Researcher: The target is a DUF5753 domain-containing protein from Actinomadura: MSAATKTATAKTCPAWCAGDHADSADYRHHQGRGITPTFGLYASISWSEPLTATARAMDAGPKVFFKVGDGSLSLTAQQATDLAEVMEELERDDAAGLLRDMVARIERAS

The starting nanobody, numbered sequentially along its chain, is: QVQLVETGGGLVQAGGSLRLSCAASGSGFIIERAGWFRQAPGKEREFVATINIGTGKTYYADSVKGRFTISRDNGKNMVYLQMHSLKPEDTAIYYCAAVILDLDYGPFLDMYWGQGTQVTVSS

Modeller: All structures and effects on binding here are a prediction model's presumably reasonable guesses, not measurements.

Researcher: Characterise the effect of L109H, in the binder's CDR3, on binding.

Modeller: Neutral: predicted binding is essentially unaltered. Histidine adds a contact with target K63 and keeps the hydrogen bond to target S48, which comes from the binder's backbone. The starting design remains the reference.

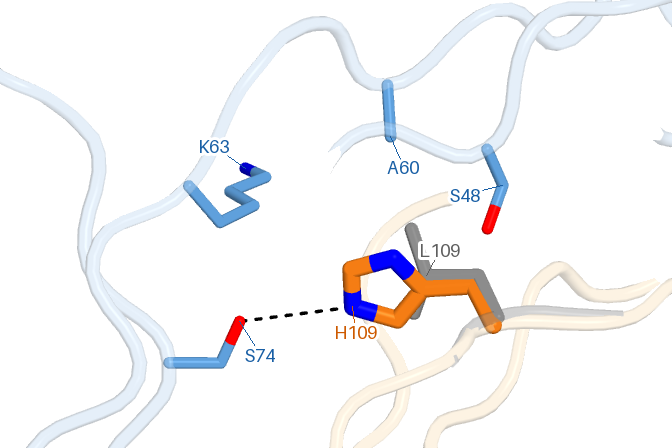
L109H beside target S48, A60, K63 and S74, with the old side chain gray, the new one orange and target residues blue. Here and below, any dashes link polar atoms that lie close in one sampled model; some don't hold up in repeat predictions, and the text doesn't count them.

Researcher: What consequence does P107I/M111W, also in CDR3, have?

Modeller: Predicted binding becomes far weaker. In the reference, P107 lies against target Q31, S46 and F65, and M111 against target Y27, A55 and M58. The variant cannot be placed reliably. Losing proline's rigidity or adding tryptophan's bulk could be responsible.

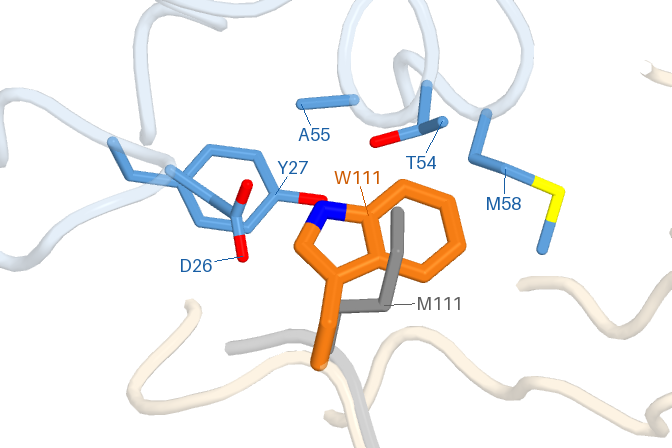
M111W, with the variant laid onto the reference pose, near target D26, Y27, T54, A55 and M58.

Researcher: Does the A97N variant bind less well than the reference?

Modeller: Yes, far less well in the prediction. A97, at the base of CDR3, only grazes target M58, and with asparagine no dependable binding arrangement emerges. A larger, polar group may fit poorly beside that methionine.

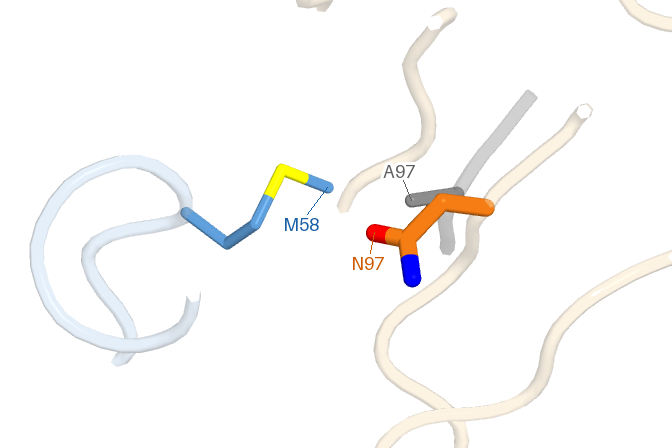
A97N beside target M58.

Researcher: Characterise the effect of T50L in CDR2.

Modeller: Unfavourable: binding is predicted to suffer. T50 lightly brushes target A57 and M58. Leucine may need more room than is available, though the variant's placement is too uncertain to tell.

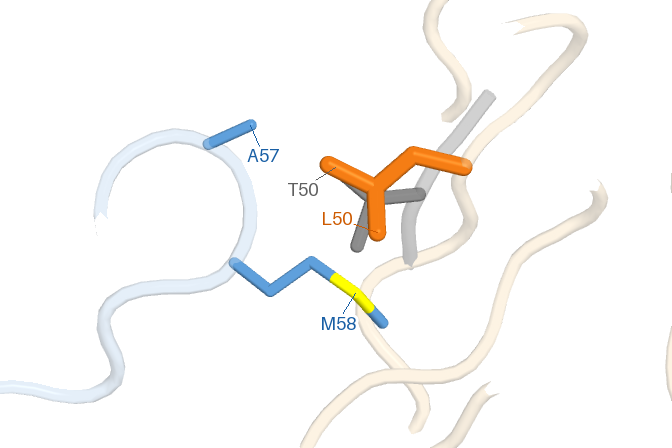
T50L near target A57 and M58.

Researcher: What does V99L in CDR3 do to binding?

Modeller: Predicted binding becomes stronger. Valine contacts target M58, while leucine also reaches Y27, probably filling the hydrophobic space between them better. Elsewhere, binder E32, F37 and F108 gain contacts with target A60, A57 and S46 respectively, although E32 loses its hydrogen bond to target S74. This variant becomes the reference.

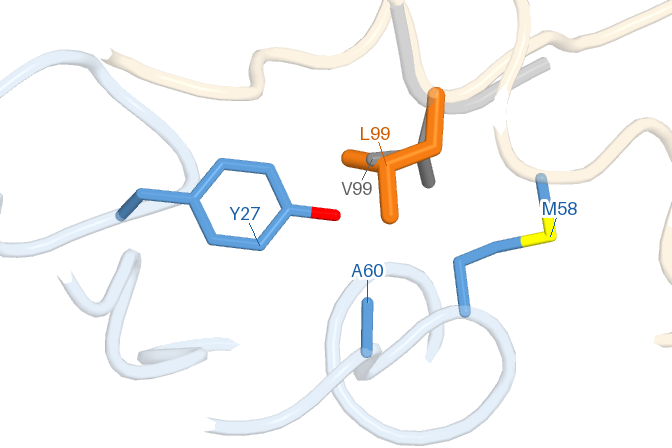
V99L among target Y27, M58 and A60.

Researcher: Does L109T/D110H bind less well than this reference?

Modeller: Yes, it is expected to bind much less well. In the reference, L109 meets target S48 and K63, while D110 hydrogen-bonds to target S24 and rests against H29. The variant has no trustworthy pose. Threonine's branching near the backbone or the loss of the acid might unsettle this stretch of CDR3.

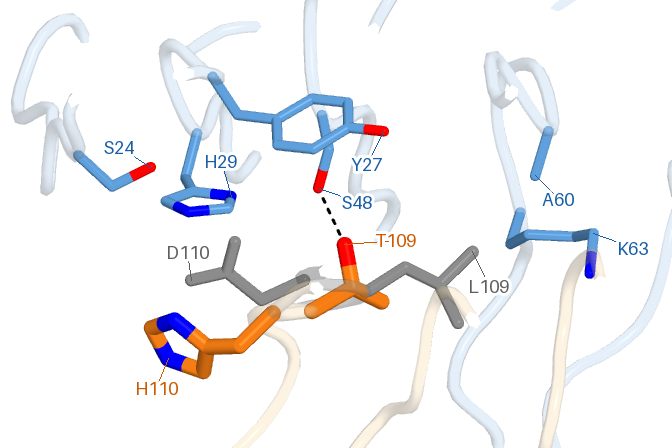
L109T/D110H with target S24, Y27, H29, S48, A60 and K63.

Researcher: How would you characterise E32D in CDR1?

Modeller: Favourable: modelled binding improves. Aspartate gives up the contact with target A60 but retains the salt bridge to K63. Neighbouring binder R33 gains a hydrogen bond to the target's D59 backbone and a contact with A60, though it also approaches the like-charged K63. The shorter acid may hold the bridge at a more comfortable distance. E32D joins V99L in the reference.

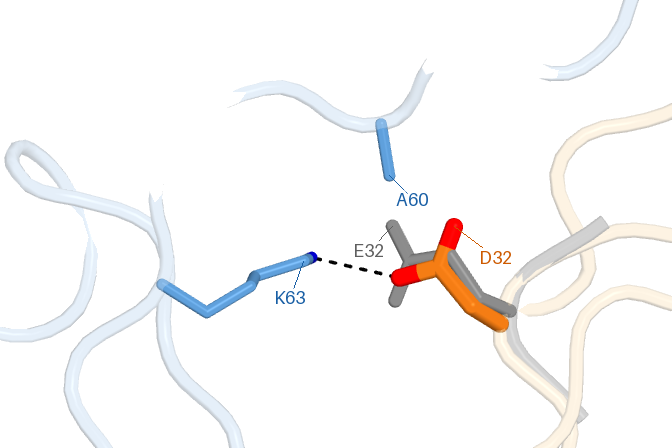
E32D beside target A60 and K63.

Researcher: What consequence does D32A have?

Modeller: Predicted binding becomes much weaker. Alanine only skims target A60 and K63 and cannot form the salt bridge, which suggests that the charge pair matters. Binder R33 and T50 also lose their respective contacts with target A60 and M58.

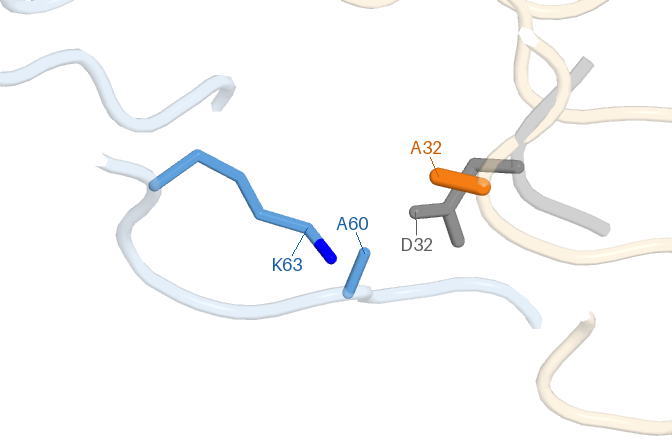
D32A beside target A60 and K63.

Researcher: Does the D110E variant bind less well than the reference?

Modeller: No, about as well, by prediction. Glutamate keeps the hydrogen bond to target S24, adds one to H29 and reaches Y27. Its approach to the negatively charged target D26 may offset those gains, as may the lost contacts of binder T50 and L103 with target M58 and F65. The reference keeps D110.

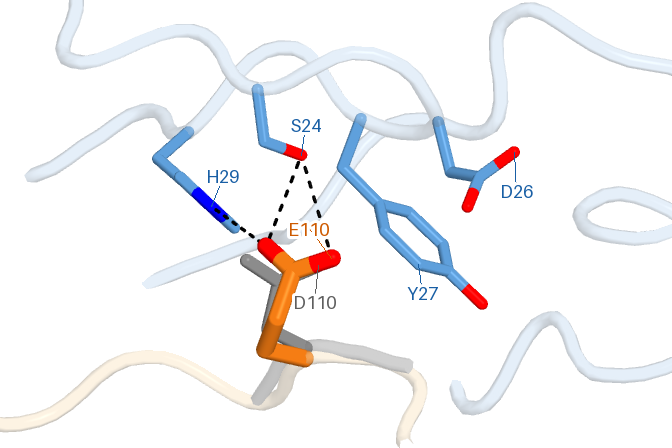
D110E among target S24, D26, Y27 and H29.

Researcher: Characterise the effect of F108H in CDR3.

Modeller: Neutral: computed binding hardly changes. Phenylalanine lies against target H29, Q31 and S46, whereas histidine retains only H29. A smaller, more polar ring seems sufficient, but the substitution is not carried forward.

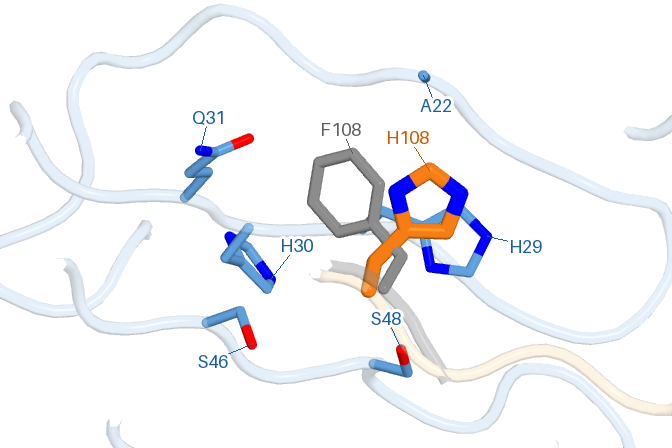
F108H with target residues including H29, Q31 and S46.

Researcher: What happens to binding with L101F/L109D in CDR3?

Modeller: It is predicted to become far weaker. F101 keeps leucine's contact with target F65 and adds S74. D109 retains the backbone hydrogen bond to target S48 but loses the contact with K63, forming no salt bridge despite the opposite charge. Binder R33 and T50 lose contacts too. Either the larger ring or the new acid could be at fault.

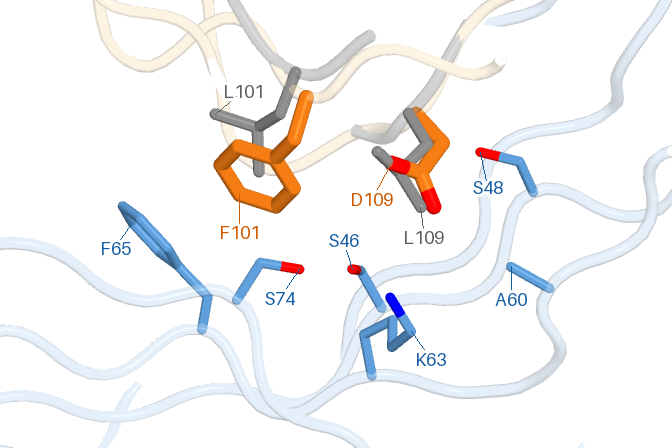
L101F/L109D with target S46, S48, A60, K63, F65 and S74.

Researcher: Does D32L bind less well than the reference?

Modeller: Yes, far less well, as modelled. Leucine resembles aspartate in shape but has no charge to pair with target K63, and the complex cannot be positioned with confidence. Together with D32A, this points to a need for the acid.

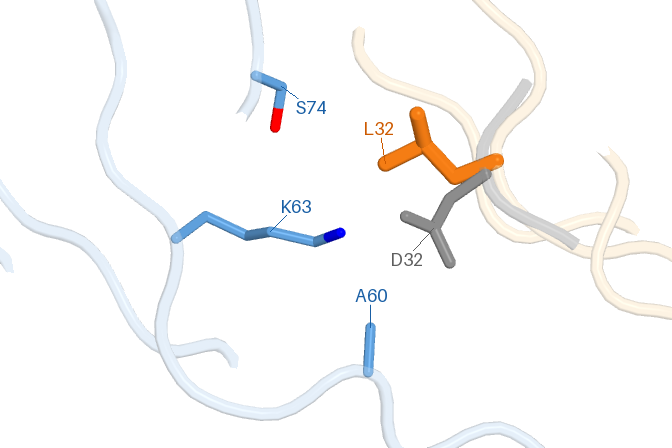
D32L, with the variant laid onto the reference pose, near target A60, K63 and S74.

Researcher: Describe the effect of A97L.

Modeller: Unfavourable: predicted binding suffers. Leucine makes fuller contact with target M58 than alanine does, and binder M111 gains target D26. However, framework F37 loses target A57 and M58, and framework F47 loses A57. As with asparagine, extra bulk here may crowd the target away from the binder.

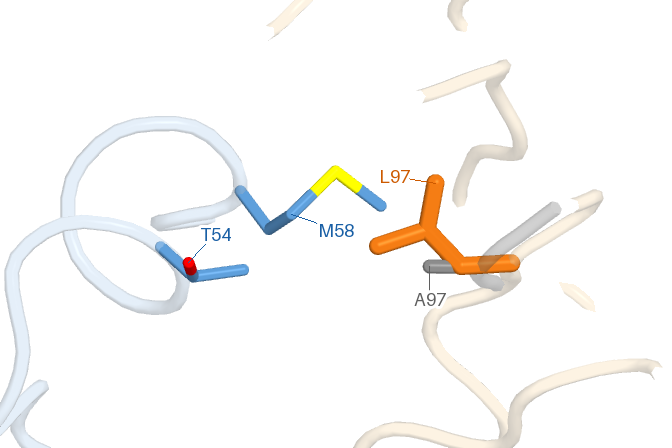
A97L near target T54 and M58.

Researcher: What consequence does R33E in CDR1 have?

Modeller: Binding is expected to weaken. Glutamate still touches target M58 but loses arginine's contact with A60 and its hydrogen bond to the D59 backbone. Removing a positive charge near target K63 apparently does not compensate.

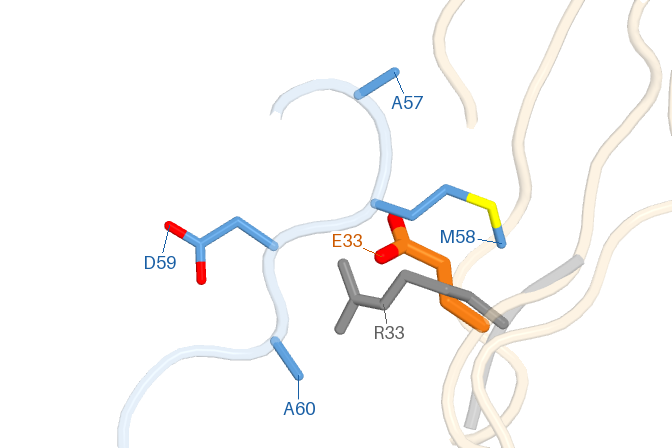
R33E beside target A57, M58, D59 and A60.

Researcher: Does the L109H/D110E variant bind less well than the reference?

Modeller: No, it is predicted to bind better. H109 keeps leucine's contacts with target S48 and K63 and adds A60. E110 again hydrogen-bonds to target S24 and H29 and lies against Y27, close to D26. Binder D32, L99 and P107 gain contacts with target A60, D59 and S46 respectively, while binder R33 lets go of D59 and A60 and moves away from K63.

Each substitution alone is neutral in the predictions, so they may cooperate in seating CDR3. However, the result for L109H alone comes from the starting design, so the changed background could also matter. Both enter the reference.

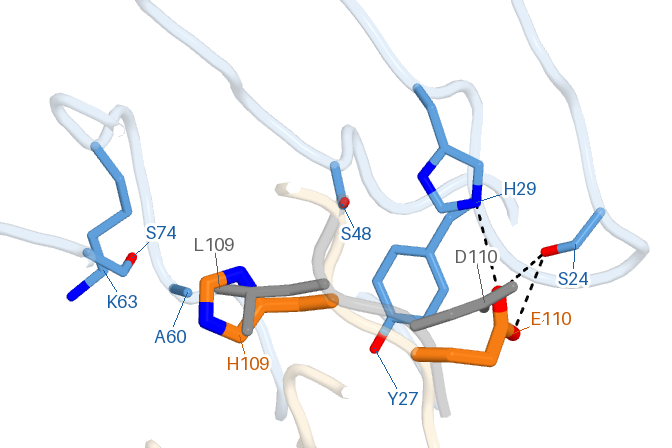
L109H/D110E with target residues including S24, Y27, H29, S48, A60 and K63.

Researcher: Characterise the effect of A98T/L99I in CDR3.

Modeller: Strongly unfavourable: modelled binding drops sharply. Residue 98 only grazes target M58 either way. L99 spans target Y27, M58, D59 and A60, while isoleucine keeps just M58, and binder D32 and H109 both lose A60. Isoleucine branches early, like valine, and may lack leucine's reach, but threonine could contribute too.

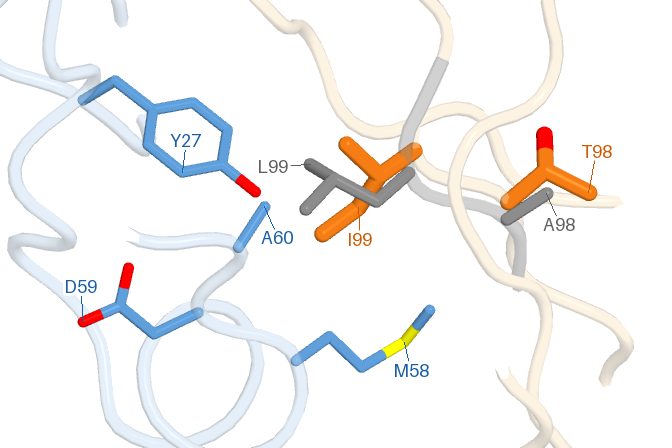
A98T/L99I near target Y27, M58, D59 and A60.

Researcher: What consequence does L99F have?

Modeller: Predicted binding becomes far weaker. The ring keeps target Y27 and A60 and reaches S48, but loses M58 and D59. Binder D32 and H109 again lose target A60, and binder R33 returns toward target K63. This site seems to select for shape as well as hydrophobicity.

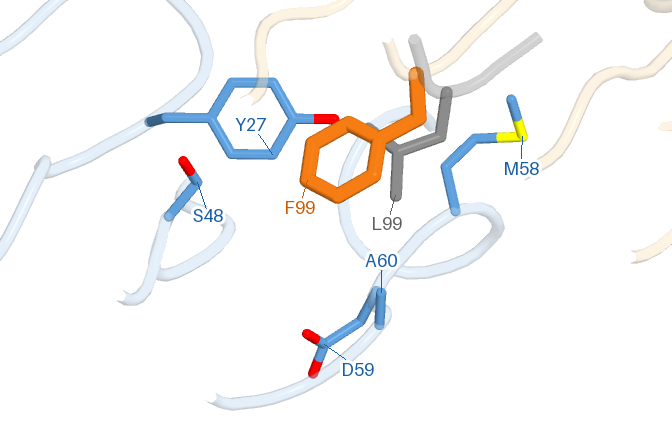
L99F among target Y27, S48, M58, D59 and A60.

Researcher: Does D32E bind less well than the reference?

Modeller: Yes, much less well in the prediction. Glutamate preserves the salt bridge to target K63 and adds a hydrogen bond to S74, but loses A60. Binder L99 also loses target D59, and H109 loses target A60. With the charge unchanged, the extra length probably disturbs the surrounding fit.

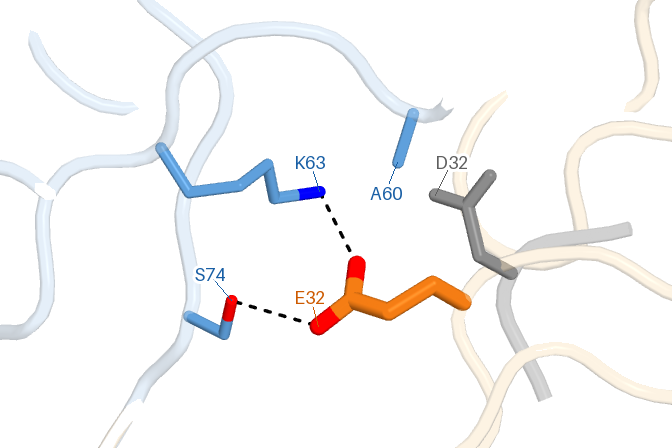
D32E beside target A60, K63 and S74.

Researcher: How would you characterise D32E/H109M?

Modeller: Unfavourable: predicted binding suffers greatly. Methionine reproduces histidine's contacts with target S48, A60 and K63, and E32 again trades target A60 for S74 while keeping its salt bridge. Binder L99, F108 and E110 lose target D59, S46 and Y27 respectively. D32E alone is already very damaging, so we learn only that methionine does not rescue it.

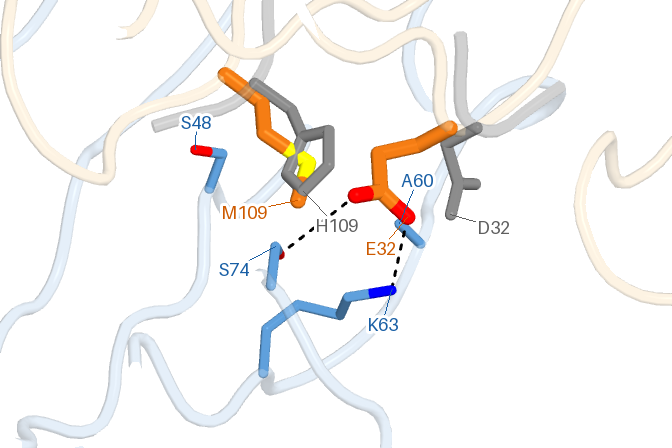
D32E/H109M with target S48, A60, K63 and S74.

Researcher: Which design is best overall?

Modeller: The one carrying E32D/V99L/L109H/D110E. It is predicted to bind far better than the start, with a confidently modelled interface. Its sequence is: QVQLVETGGGLVQAGGSLRLSCAASGSGFIIDRAGWFRQAPGKEREFVATINIGTGKTYYADSVKGRFTISRDNGKNMVYLQMHSLKPEDTAIYYCAALILDLDYGPFHEMYWGQGTQVTVSS

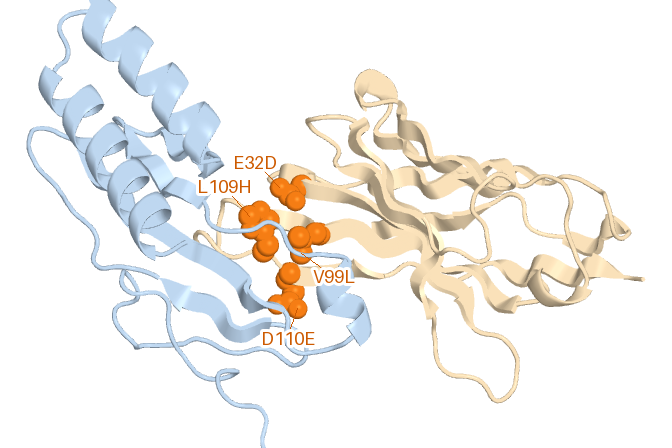
The whole final complex, with the target pale blue, the binder pale orange and side chains that differ from the start as orange spheres.

Researcher: What does this target want from a binder?

Modeller: The predictions favour a close hydrophobic fit around target Y27, A57 and M58, supplied by binder L99, M111 and framework F37 and F47. Leucine suits position 99 better than valine or phenylalanine. They also favour a short acid at binder position 32, paired with target K63.

In CDR3, the preferred design makes backbone hydrogen bonds from P107 and H109 to target S46 and S48, and combines H109 with E110, which reaches target S24 and H29. Either phenylalanine or histidine serves at binder position 108.

On the binder, the predictions argue against neutralising or lengthening D32, reversing the charge of R33, enlarging A97 or putting leucine at 50. The pairs P107I/M111W, L109T/D110H, L101F/L109D and A98T/L99I are also disfavoured, though the share of each substitution is unresolved.